# Nanobody swaps against a bacterial DUF4280 domain-containing protein

Target, a bacterial DUF4280 domain-containing protein: MPGYLLNQRTVAQCPHSGQAQFTALIPQVKVMGQPIAVKLSPSGAPGSPTPIAGCVNPPPPPPTNVGPCTTAFWNTAATKIKVMGNPVLLADSQSTCLPINAPLSILMTQTRVKGT

Starting nanobody, numbered sequentially along the chain: QVQLVESGGGLVQAGGSLRLSCAASESISSFDWIGWFRQAPGPEREFVATIAIKYGSAYYRNSVKGRFTISRDNAKNTVYLQMNNMKPEDTAVYYCAAFRQSEDDPLDFSLYWGQGTQVTVSS

The two are predicted to dock like this:
């Protein structure tokens, strides 16, 4: 799926089955009938806090679980495509789930529109 | 409004150490995590370290693992970043961030930032 734009219907999960809840959506611009997702980084802040619901990473004991994922931030986005000054998110865009420092996995997104 | 105040920044020689503090205006036990980000001259703050407050577990950017340690003192409402064996690439403004999220609605969240403290590592 590299290069496919993310939209409101995109399914993204943390490593513990938590579901990302996209908040940085542009309602005026749609792909496959759904608002596209962008990376908002106002004043240099990390991109687009993306809350995570339902992470099943329970509290320790060692050696495994260390608490639930709560939000992801986007480290990268499209380099050539912007909407209203914000780069769009792509299926190969890098993210960091916090507190655990792990990426989101994109399980499903639209397959009609690609970009860079 | 929650206020976060960073301190402990300054100039250090390569290989040296600094300890940053982030003092919160309310009990840190109300947050899901508190962490450190840094911004060198460039577009965005990058993740450095987090501590999951309830569990005490710590996570690090790969480039700082083994050199930096995040910790907390609940009684003082303070989170610390101990930075050892510092390198010129660690030069940045360091920002504290605190995050909490409603259990009932993940879109009901708050993210607070401090004003930053400058750290400069000379070669």

The structures and binding effects described here, however plausible, are computed predictions and not measurements.

Round 1. The swaps are T50→Y + Y59→S, both in CDR2. T50 rests against target L98 and P99 and hydrogen-bonds to the P99 backbone, while Y59 touches target V66, P99 and I100 and bonds to the V66 backbone. Set against the starting sequence, the variant is predicted to be a far weaker binder and is dropped. It cannot be placed reliably on the target. Crowding at 50 or loss of the ring at 59 could be responsible.

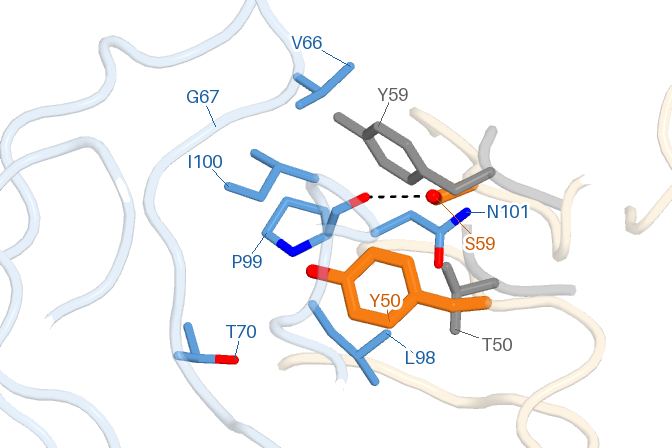
T50→Y + Y59→S near target V66, L98, P99 and I100, with old side chains gray, new ones orange and target residues blue. The close-ups each come from a single predicted structure, whose polar contacts are dashed; the text follows the consensus of the predictions, so the two can differ.

Round 2. In S57→Y + F99→L, the CDR2 serine only grazes target V66, and the CDR3 phenylalanine lies against target T70 and T71. Adding these swaps should make binding much weaker, so the parent sequence stays. No dependable complex emerges. Tyrosine may be too large beside the target loop, but the two effects are not separated.

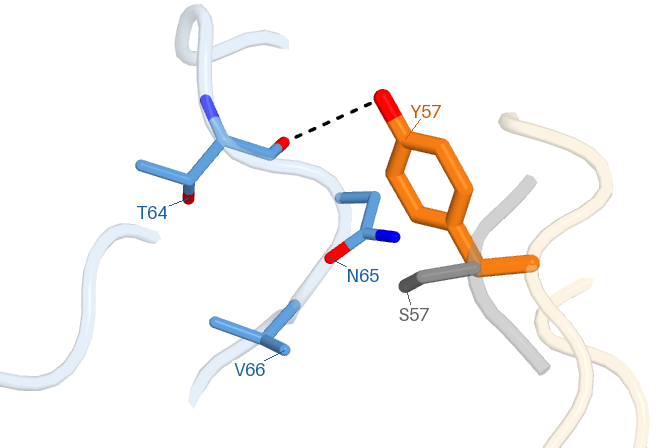
S57→Y beside target T64, N65 and V66.

Round 3. Q101→R replaces a CDR3 glutamine that hydrogen-bonds to the backbone of target T70. Applied to this binder, the swap is predicted to be beneficial, and it enters the parent sequence. Arginine keeps that bond, leans on T70 and adds a bond to the target I52 backbone, probably because its longer side chain can offer donors to both. Elsewhere, binder Y55 trades target P59 for N65 and V66, and binder Y59 loses its bond to V66.

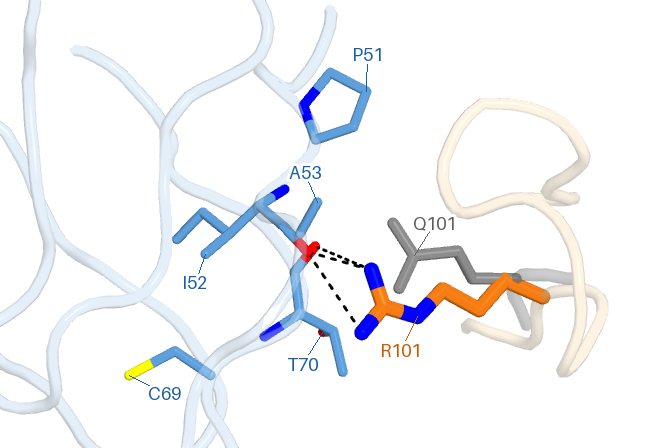
Q101→R with target I52, A53, C69 and T70.

Round 4. S57→V + R101→Y replaces a serine skimming target N65, V66 and G67, and the arginine bonded to target I52 and T70. The predicted call is binding greatly weakened relative to the parent sequence, which is kept. The variant has no convincing placement. Tyrosine probably cannot reproduce arginine's backbone bonds, although the branched valine may also contribute.

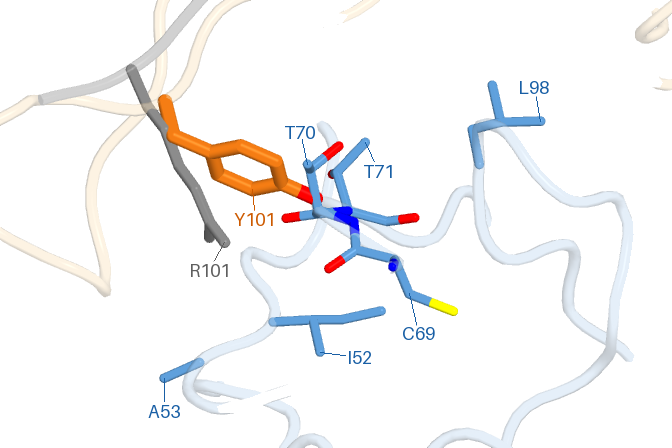
R101→Y laid onto the earlier design's pose, near target I52, A53, T70 and T71.

Round 5. P106→R changes a CDR3 proline that sits against target A53. The mutant should bind far less avidly than the parent sequence and is set aside. Arginine finds no lasting partner, binder L107 loses target P51, and binder Y55 loses target N65 and V66. These wider losses suggest that proline's rigid ring helps hold CDR3 in a shape that fits.

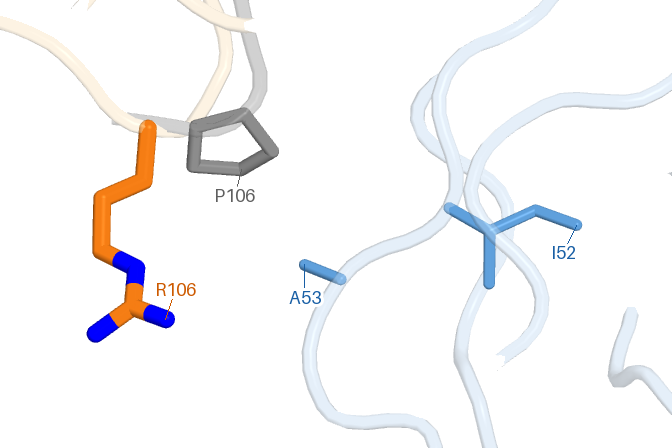
P106→R next to target I52 and A53.

Round 6. R101→P replaces the arginine that bridges the backbones of target I52 and T70. Judged against the parent sequence, the computed effect on binding is a large reduction, and arginine stays. The bound arrangement becomes uncertain. Proline has no hydrogen-bond donor and restricts the backbone, so it may both remove the bridge and distort CDR3.

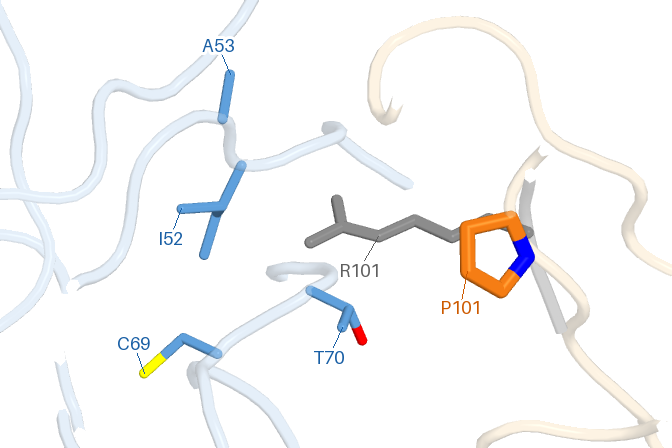
R101→P with target I52, A53, C69 and T70.

Round 7. L107→W alters a CDR3 leucine in contact with target Q21 and P51. Set against the parent sequence, this variant is expected to be a much weaker binder and is not kept. Its contacts cannot be assigned with confidence. Both side chains are hydrophobic, so the likelier problem is the size and shape of the indole.

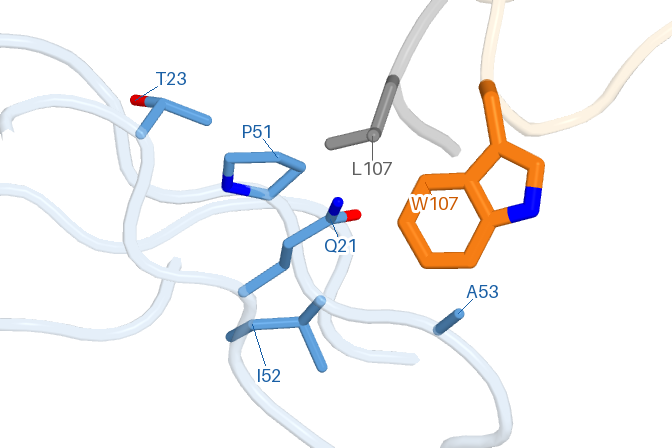
L107→W near target Q21, T23, P51 and A53.

Round 8. K54→L + R101→K pairs a CDR2 lysine that has no consistent target contact with the arginine bonded to target I52 and T70. Adding the pair should make binding weaker, and the parent sequence stands. L54 remains unengaged. K101 still touches T70 and bonds to I52 but lacks the T70 bond, and binder Y55 loses target N65 and V66. Lysine's amine may bridge less well than a broad guanidinium, though an indirect effect of L54 is possible.

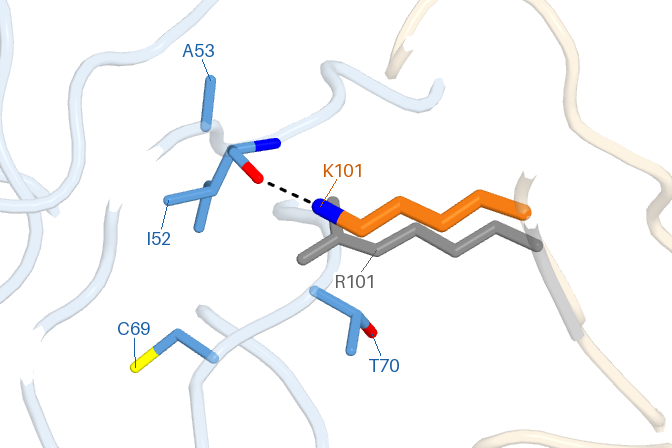
R101→K beside target I52, C69 and T70.

Round 9. Y55→N replaces a CDR2 tyrosine lying along target N65, V66, G67 and P68. The swap is predicted to be strongly detrimental to binding and is discarded. Asparagine makes no sustained contact with the target. It is probably too short to cover this loop, whose glycine and proline offer a good surface for a flat ring.

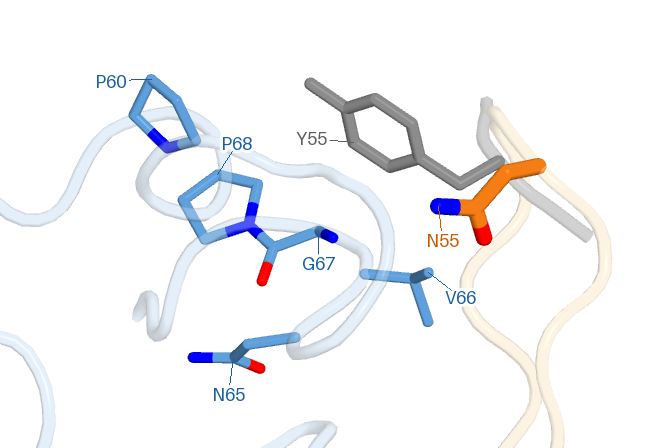
Y55→N with target P60 and the loop from N65 to P68.

Round 10. T50→I changes the threonine that touches target L98 and P99 and bonds to the P99 backbone. The modelled call is binding sharply weakened relative to the parent sequence, so threonine remains. No reliable binding mode is found. Isoleucine keeps the branching but adds bulk and loses the hydroxyl, which suggests a tight site suited to a small donor. That reading also fits the tyrosine of round 1.

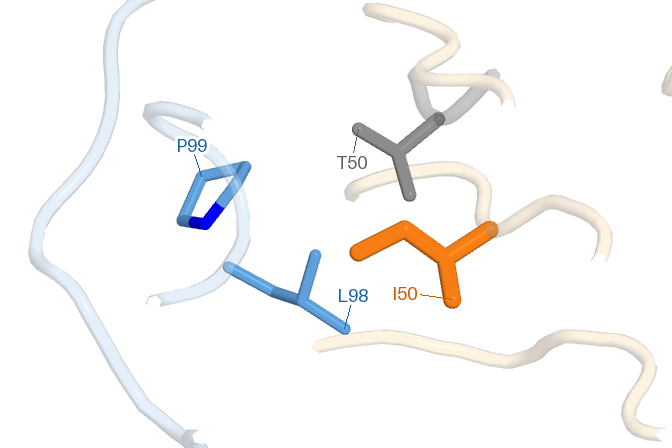
T50→I against target L98 and P99.

Round 11. F99→R + R101→K replaces the ring over target T70 and T71 and the arginine bonded to target I52 and T70. The mutant should bind much less avidly than the parent sequence and goes no further. Its position on the target is unresolved. Since the K101 variant of round 8 stays in place, suspicion falls on the new charge at 99, though that swap is not tested alone.

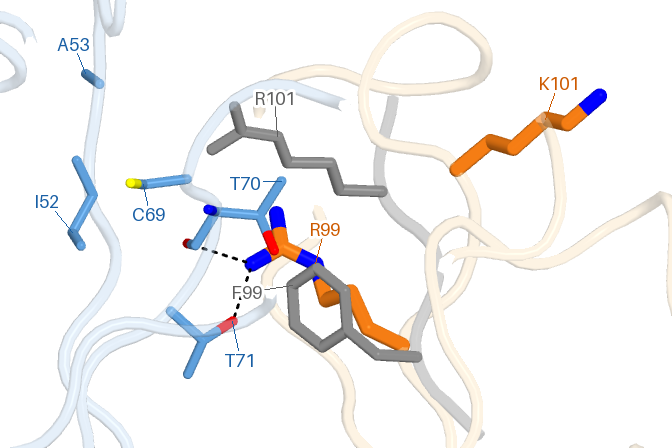
F99→R + R101→K near target I52, T70 and T71.

Round 12. Y59→F removes the hydroxyl from a CDR2 ring resting on target P99 and I100. Judged against the parent sequence, the predicted effect on binding is an improvement, and F59 is carried forward. Phenylalanine touches the same residues, so the contacts do not explain the gain. The tyrosine's hydrogen bond has been absent since round 3, and shedding an unpaired polar group may make the ring easier to bury.

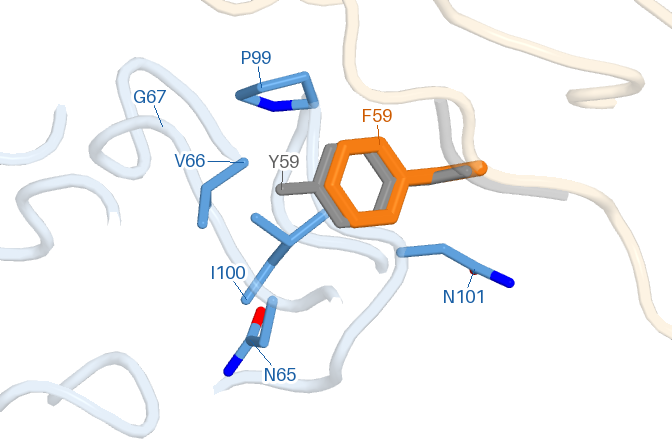
Y59→F among target V66, P99, I100 and N101.

Round 13. F59→L + R101→Q replaces the ring on target P99 and I100 and returns the arginine bridging target I52 and T70 to glutamine. Set against the parent sequence, the variant is predicted to be a far weaker binder, and neither swap is kept. It yields no trustworthy complex. The reversion presumably gives up the gain of round 3, and leucine may cover the target proline less well than an aromatic ring.

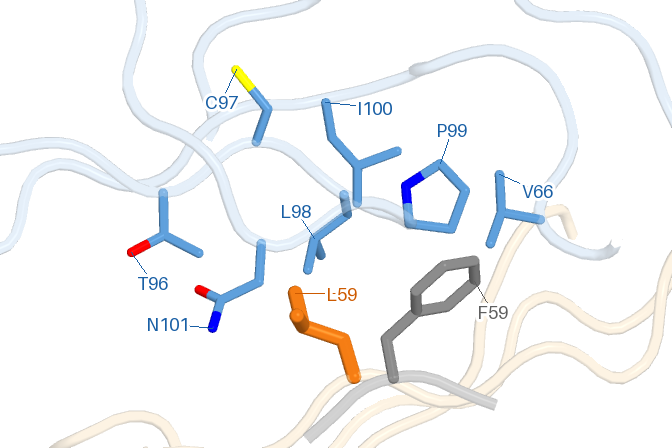
F59→L near target V66, L98, P99 and I100.

Round 14. F99→L + F109→Q replaces two CDR3 rings, the first against target T70 and T71, the second against target P49 and P51. Adding these swaps should make binding tighter, and both join the parent sequence. L99 retains the old contacts. Q109 gives up P49, keeps P51, and hydrogen-bonds to T71 and the T70 backbone. Binder W33 now also presses against T70 and binder L107 reaches target I52 and A53, while binder R101 loses its backbone bonds. Glutamine's new bonds are a plausible source of the gain, but neither swap is isolated. Leucine evidently fits at 99 here, despite its part in round 2.

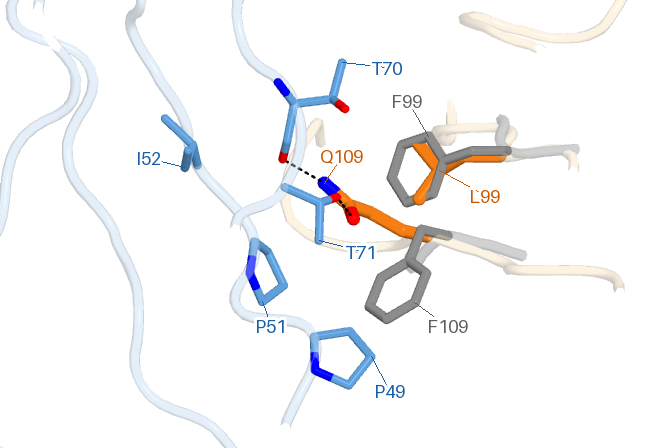
F99→L + F109→Q with target P49, P51, T70 and T71.

Round 15. A52→P + S57→T changes two CDR2 residues: an alanine touching target P99, and a serine that now touches target V66 and bonds to its backbone. The pair is predicted to be detrimental to binding and is not adopted. P52 still meets P99, and T57 still meets V66 but bonds to target N65 instead. Binder W33 loses its close fit against target T70. The redirected bond or a proline-induced shift of CDR2 could account for the decline.

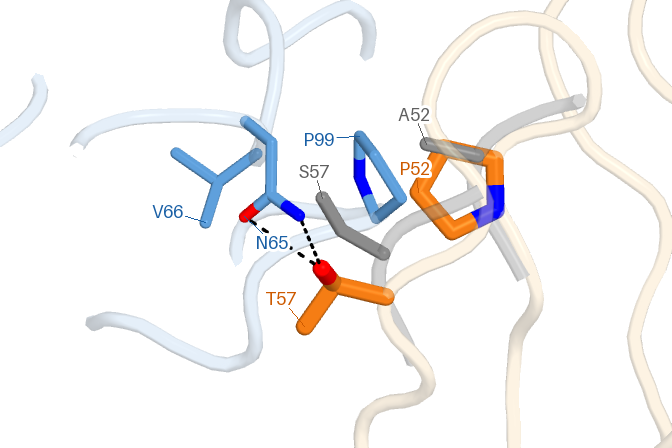
A52→P + S57→T beside target N65, V66 and P99.

Round 16. R101→F replaces an arginine whose remaining contact is with target T70, without hydrogen bonds. Judged against the parent sequence, the expected effect on binding is a large reduction, so arginine is retained. No credible placement results. Lost bonds cannot explain this, but a rigid ring may suit the site less well than a flexible polar chain, consistent with the tyrosine of round 4.

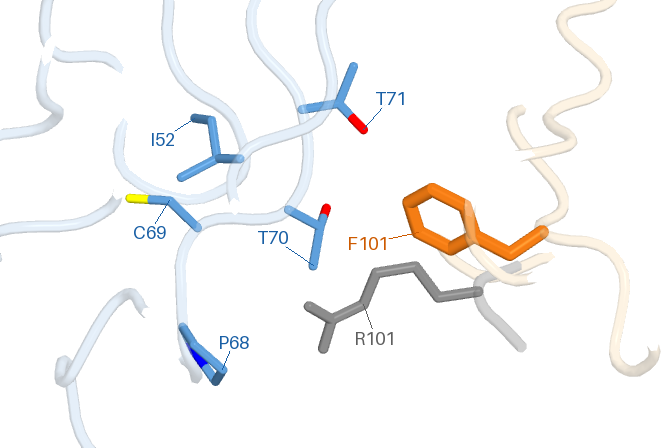
R101→F near target I52, P68, T70 and T71.

The best design carries Y59→F + F99→L + Q101→R + F109→Q. It is predicted to bind far better than the starting nanobody, and its interface is modelled with confidence.

Final sequence: QVQLVESGGGLVQAGGSLRLSCAASESISSFDWIGWFRQAPGPEREFVATIAIKYGSAFYRNSVKGRFTISRDNAKNTVYLQMNNMKPEDTAVYYCAALRRSEDDPLDQSLYWGQGTQVTVSS

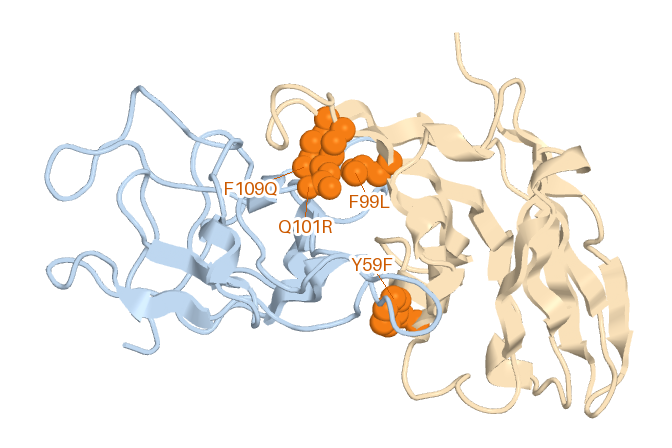
The whole final complex, with the target pale blue, the binder pale orange and side chains that differ from the start as orange spheres.

Around target L98, P99 and I100, the predictions favor a small hydrogen-bonding threonine at binder position 50 and an aromatic ring at 59, with phenylalanine ahead of tyrosine. Along the target loop from N65 to P68, they favor the broad ring of binder Y55. Alanine at 52 and serine at 57 look worth keeping, although their replacements appear only in paired swaps.

Around target T70 and T71, the favored CDR3 combines leucine at 99, a long, flexible arginine at 101 and a hydrogen-bonding glutamine at 109. Binder P106 and L107 cover the target strand from P51 to A53 with compact nonpolar side chains. Binder W33 and L111, along with framework residues F37, E44, R45, F47, Y60 and W113, complete the modelled interface, including a salt bridge from E44 to target K39, but no swap tests them.

The predictions argue against extra bulk at binder positions 50 and 107, a short polar residue at 55, proline or an aromatic ring at 101, and arginine at 106. Less certainly, they also disfavor a large residue at 57 and a positive charge at 99.